# Substitutions in a minibinder against a Methanosarcinaceae carrier domain-containing protein

The starting design was a 79-residue minibinder, modelled with its N-terminal loop and two helices against a carrier domain-containing protein from Methanosarcinaceae. The target sequence may represent a single domain of that protein.

Target sequence: MEQVRDNILDYLKENSFMEREAVLGDNDSLTQNGIMDSIGLLELIDYICETYSIEIPEEMLTPENFDSLEGITTLINRLAK

Starting design: SLLAALSPEERERAFEALVDGHAKRLLRIAKAEGLTGGSPEGRRIKRSHLEAIERWFPELDPAEIEAAFDRRVEELEAQ

In the binder's loop, L2 lay against target L61, T62 and P63 and formed a backbone-to-backbone hydrogen bond with L61, while L3 met target L42. Along helix 1, R13 and A14 rested on target I39, A17 on E43, and L18 on L42, E43 and D46. Further along, binder H22 hydrogen-bonded to target D46, and binder R25 formed a salt bridge with target E50. From helix 2, W56 contacted target L42, I45 and L61 and hydrogen-bonded to D46.

All structures, and all effects on binding, were computed rather than measured. Each variant was made from and compared with the baseline, the best design up to that point.

## L2I

Replacing L2 in the binder's loop with isoleucine left the ranking about the same. I2 kept the backbone hydrogen bond and the contacts with target L61, T62 and P63, and also reached L41. The two isomers appeared to serve this largely nonpolar patch similarly, and leucine was retained.

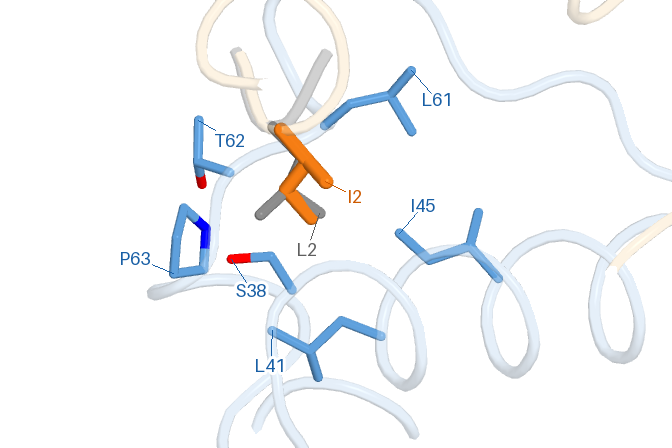
L2I, with the old side chain in gray, the new one in orange, and target residues including L41, L61, T62 and P63 in blue. Only one of the repeated predictions is pictured each time, with dashes for its possible hydrogen bonds; the discussion ignores those that don't recur across predictions.

## L2Y

Tyrosine at the same position also ranked level with the baseline and was not adopted. Y2 still met target P63 but traded L61 and T62 for S38, L42 and I45, hydrogen-bonding to the S38 backbone. Binder L18 lost contact with target E43. The gains and losses may have cancelled.

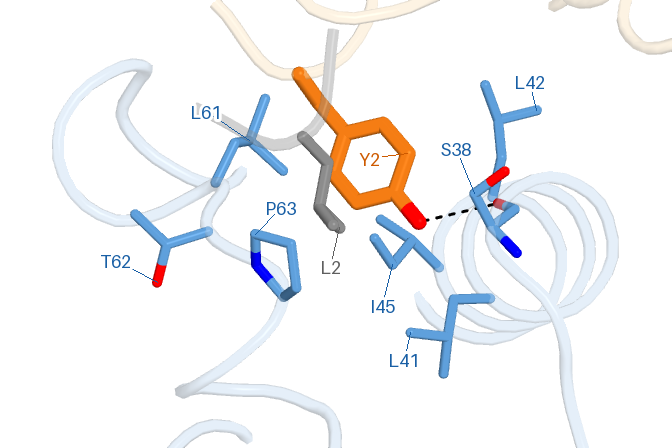
L2Y among target residues including S38, L42, I45, L61 and P63.

## A17K

A17K, in helix 1, made no appreciable difference to predicted binding. The lysine contacted target I39 as well as E43 but formed no salt bridge with the glutamate, and binder L2 lost contact with target T62. Alanine stayed in the baseline.

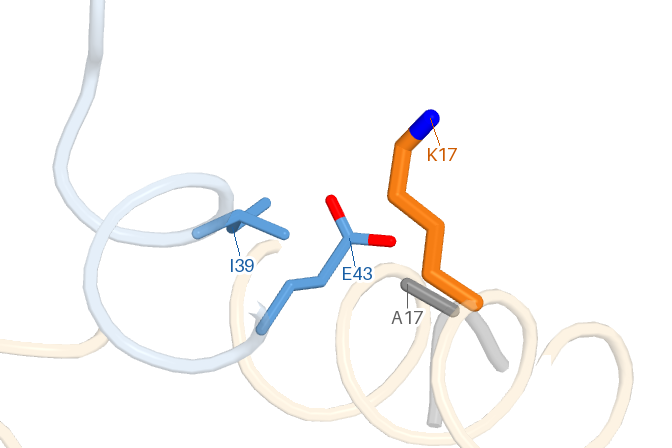
A17K beside target I39 and E43.

## L3D

The loop variant L3D ranked about the same and was not carried forward. Aspartate only grazed target L42, where leucine had rested, and binder L2 lost its packing against target L61. Tolerance of a short, charged replacement suggested that the L3 side chain contributed little.

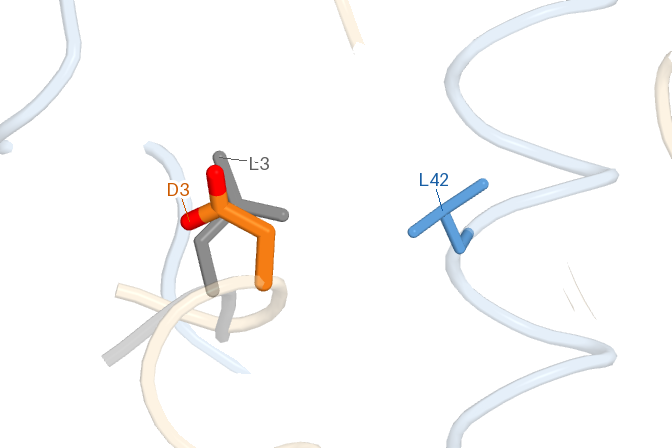
L3D beside target L42.

## A17Y

With tyrosine at binder position 17, the design ranked far worse. Alanine had sat against target E43, but the variant could not be placed reliably on the target. Because the flexible lysine had been tolerated, the rigid bulk of the ring was a more plausible cause than length alone.

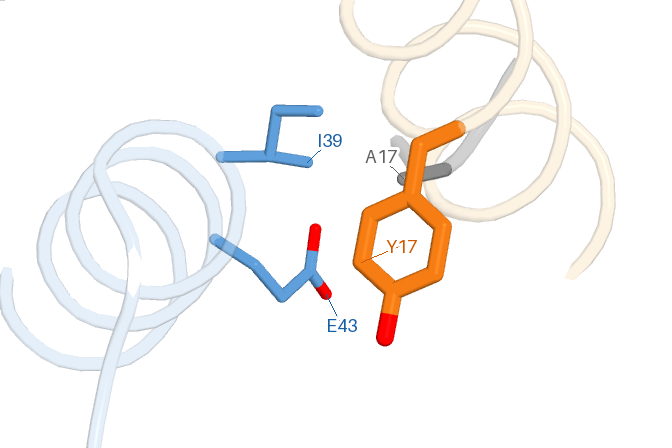
A17Y with target I39 and E43.

## E10H

E10H, in helix 1, was predicted to bind worse. The original glutamate made only marginal contact with target I39, and the variant's binding mode was uncertain, so the contacts did not explain the decline.

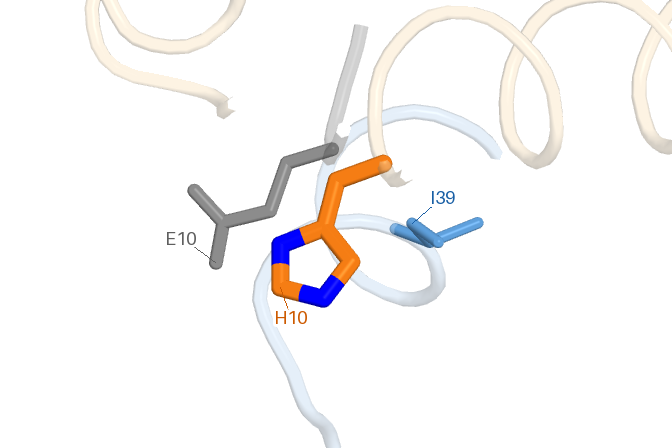
E10H with target I39.

## L18Q

Glutamine in place of binder L18 ranked far worse. Leucine had lain against target L42, E43 and D46 in the middle of the interface, and no dependable complex emerged for the variant. A polar amide is costly to bury and was probably a poor partner for the hydrophobic L42.

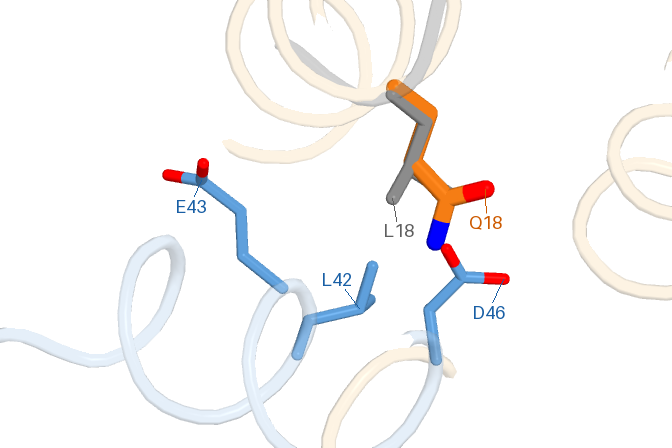
L18Q, superimposed on the earlier design's pose, with target L42, E43 and D46.

## H22R

H22R, in helix 1, ranked better and became the baseline. Where histidine had hydrogen-bonded to target D46, arginine formed salt bridges with both D46 and E50 and lay along E50. Its reach and positive charge likely suited this pair of carboxylates, which sit one helical turn apart. Elsewhere, binder L2 gained contact with target L42, and binder R25 with target Y47.

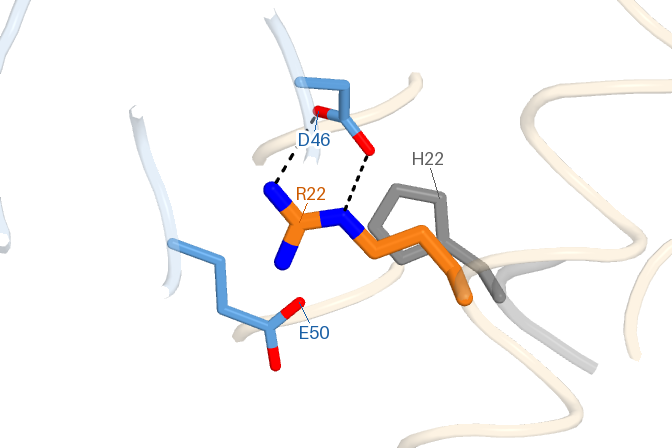
H22R with target D46 and E50.

## L3P

Added to the R22 baseline, L3P was predicted to bind far better and was carried forward. Leucine had contacted target L42, whereas proline settled against target L61. Proline restricts backbone rotation, so it may have held the binder's N-terminal loop in a shape that matched the target. An effect on loop shape would also fit the earlier indifference to aspartate here.

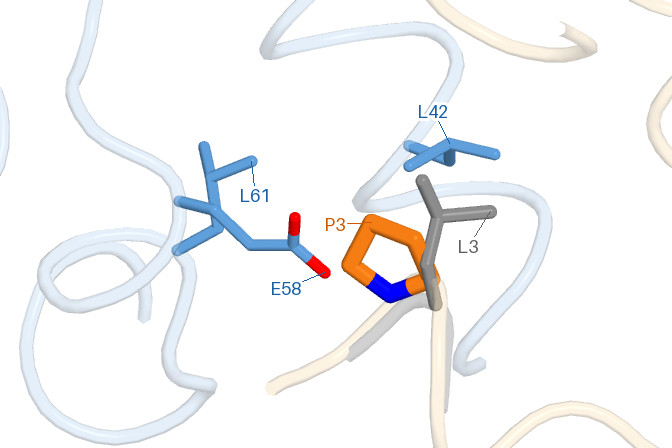
L3P with target L42, E58 and L61.

## L2I with P3 and R22

On the new baseline, L2I again ranked about the same. Leucine now contacted target L41 and P63; isoleucine added L61 and T62 and preserved the backbone hydrogen bond to L61. Binder L6 also gained contact with target S38. The extra packing brought no evident benefit, and L2 remained.

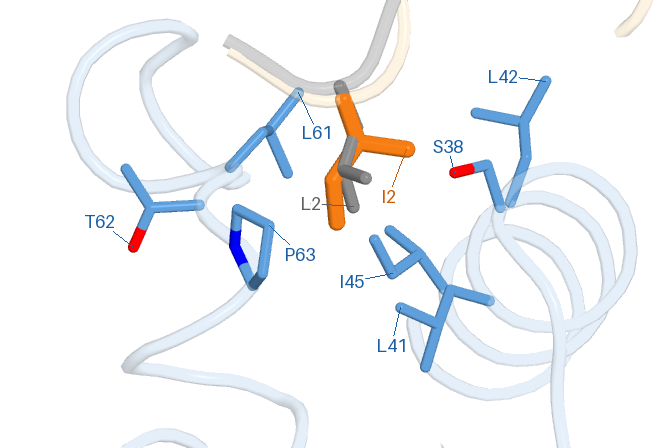
L2I among target residues including L41, L61, T62 and P63.

## E10L

The helix 1 substitution E10L ranked far worse. Like glutamate, leucine only skimmed target I39, while binder L2 lost contact with target L41 and binder R25 with target Y47. Together with E10H, this suggested a role for the glutamate outside direct contact, perhaps in stabilizing the binder's own helix.

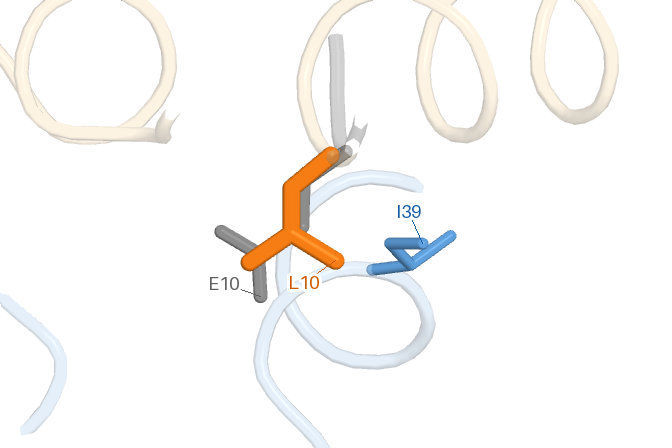
E10L beside target I39.

## A17N

Predicted binding was far worse with asparagine at binder position 17. Alanine's packing against target E43 gave way to glancing contact with I39 and E43. Although binder E10 gained contact with target I39, binder L18 came away from target L42 and E43. Asparagine and tyrosine both branch nearer the backbone than lysine's slender chain would require room for, which may have disturbed the seating of helix 1.

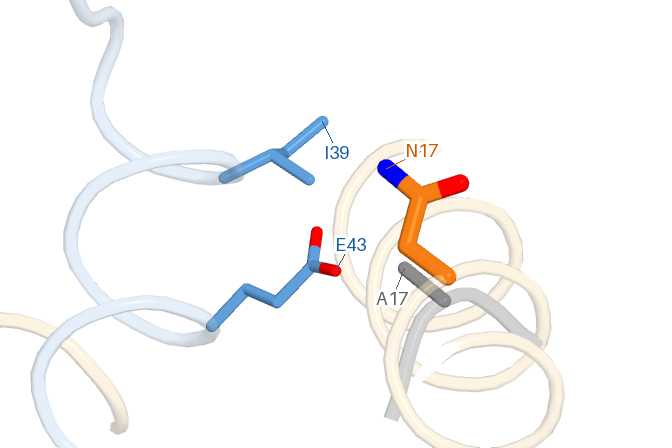
A17N with target I39 and E43.

## L6R

L6R, in the binder's loop, also ranked far worse. Leucine had lain just within reach of target S38 and L42, and the variant could not be positioned with confidence. A long, charged side chain may have upset the arrangement of the loop.

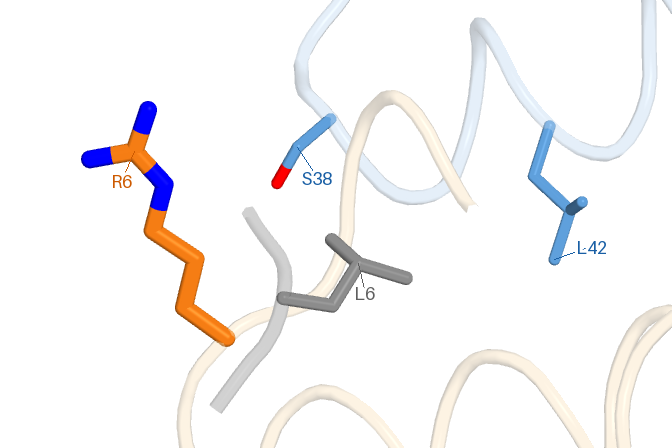
L6R with target S38 and L42.

## S1A

Changing the binder's first residue from serine to alanine gave a variant predicted to bind far worse. In the baseline, S1 lay against target E58 and hydrogen-bonded to it, whereas alanine merely brushed E58 and L61. Removing the hydroxyl probably released a tether at the end of the loop.

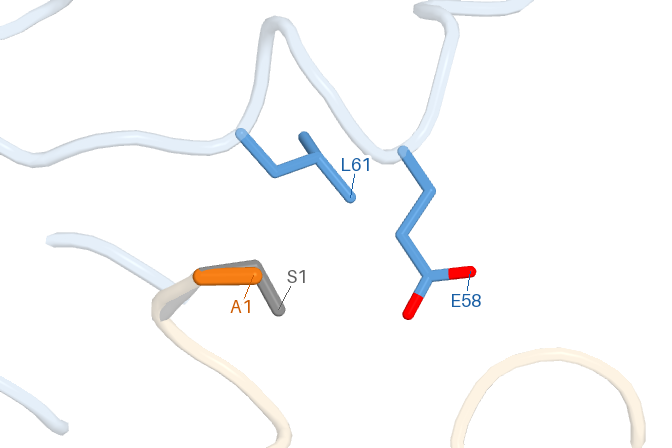
S1A with target E58 and L61.

## H49K

In helix 2, H49K left the ranking essentially unchanged. Histidine had scarcely reached target E50, and lysine formed a salt bridge with it. Binder R22 and R25 were already at that glutamate, so another positive charge may have been redundant. The substitution was not kept.

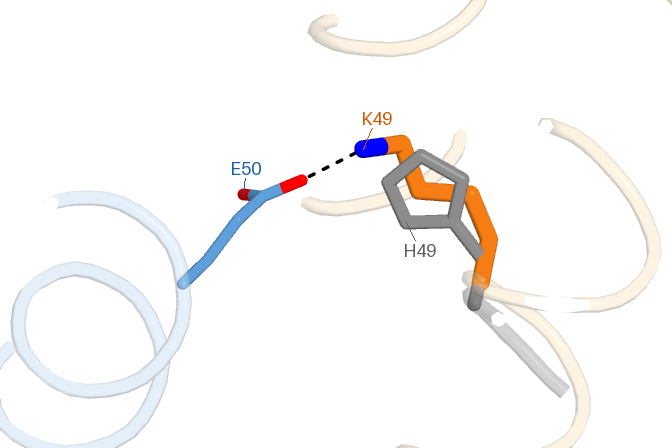
H49K beside target E50.

## L6I

The loop variant L6I ranked far worse. Isoleucine made fuller contact with target L42 than leucine had, but binder S1 lost its hydrogen bond to target E58, binder L18 its contact with E43, and binder W56 its contact with L61. Taken with L6R, this suggested that leucine's particular shape helped position other interface residues.

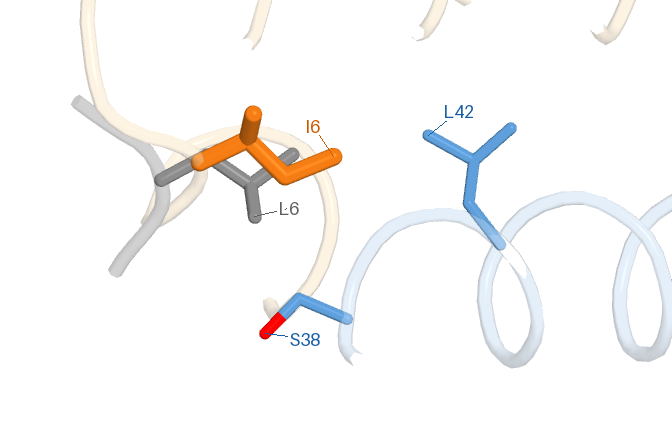
L6I with target S38 and L42.

## L2A

Shortening binder L2 to alanine made predicted binding far worse. The contacts with target L41 and P63 and the backbone hydrogen bond disappeared, leaving only a faint contact with L61. Binder S1, P3 and L18 also lost interactions with target E58, L61 and E43, respectively. As isoleucine and tyrosine had been tolerated, the loop seemed to need a sizeable anchor here.

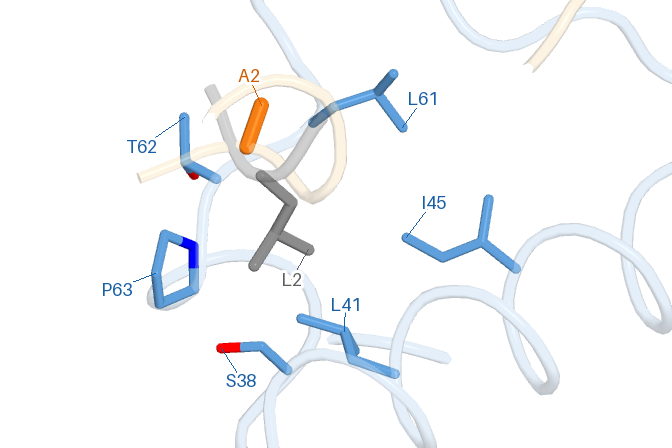
L2A among target residues including L41, L61 and P63.

## A14K

A14K, in helix 1, ranked far worse than the baseline. Alanine had fitted against target I39, but the variant sat on the target differently, with lysine only just reaching L42. There was probably no room for a long, charged side chain in the original arrangement.

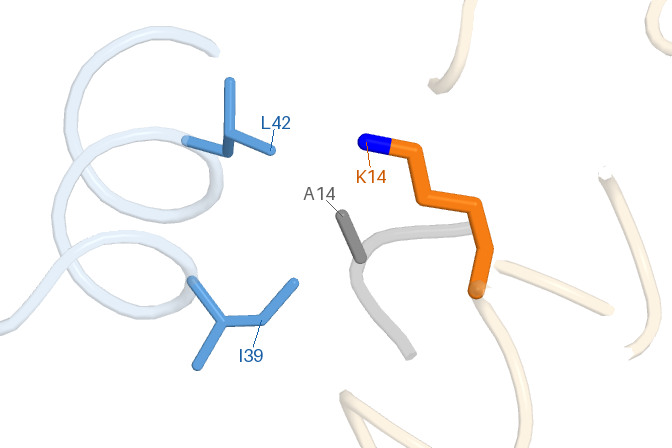
A14K with target I39 and L42.

## L18I

Isoleucine at binder position 18 ranked better and was adopted. I18 kept leucine's contacts with target L42 and D46 but gave up E43, and binder E10 came to rest against target I39. Unlike glutamine, isoleucine preserved a hydrophobic surface, and its different branching may have let helix 1 sit more favorably.

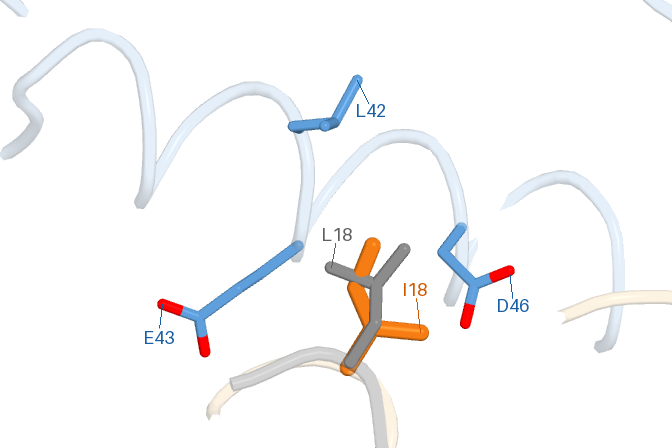
L18I with target L42, E43 and D46.

## The design with L3P, L18I and H22R

The best design combined H22R, L3P and L18I. It ranked far better than the starting design, and its interface was predicted with confidence.

Final design: SLPAALSPEERERAFEAIVDGRAKRLLRIAKAEGLTGGSPEGRRIKRSHLEAIERWFPELDPAEIEAAFDRRVEELEAQ

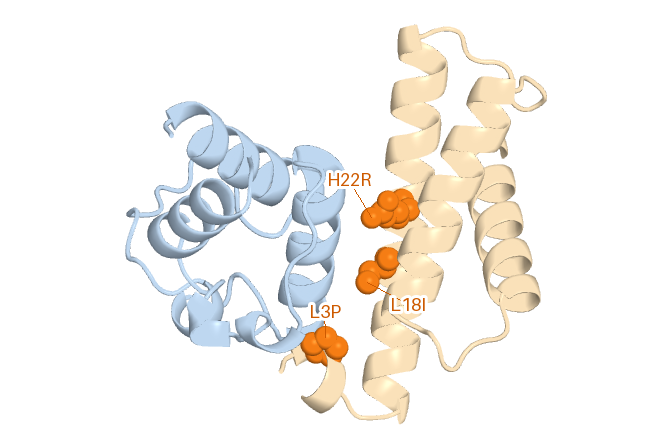
The final complex, with the target in pale blue, the binder in pale orange, and side chains that differ from the start as orange spheres.

Against target L41, E58 and the L61 to P63 stretch, the predictions favored a firmly anchored binder loop: a hydrogen-bonding serine at position 1, a large, mostly nonpolar side chain at 2 and proline at 3, supported by leucine at 6.

Against target I39, L42 and E43, they favored alanine at binder position 14, alanine or lysine at 17, and a hydrophobic residue at 18, preferably isoleucine. The acidic target pair D46 and E50 was best met by arginine at binder position 22, alongside R25. Binder W56 spanned target L42, I45, D46 and L61, although it, R13 and R25 were never varied.

The predictions disfavored alanine at binder position 1 or 2, lysine at 14, tyrosine or asparagine at 17, and a polar amide at 18. They also favored leaving binder L6 and E10 in place, despite their limited contact with the target.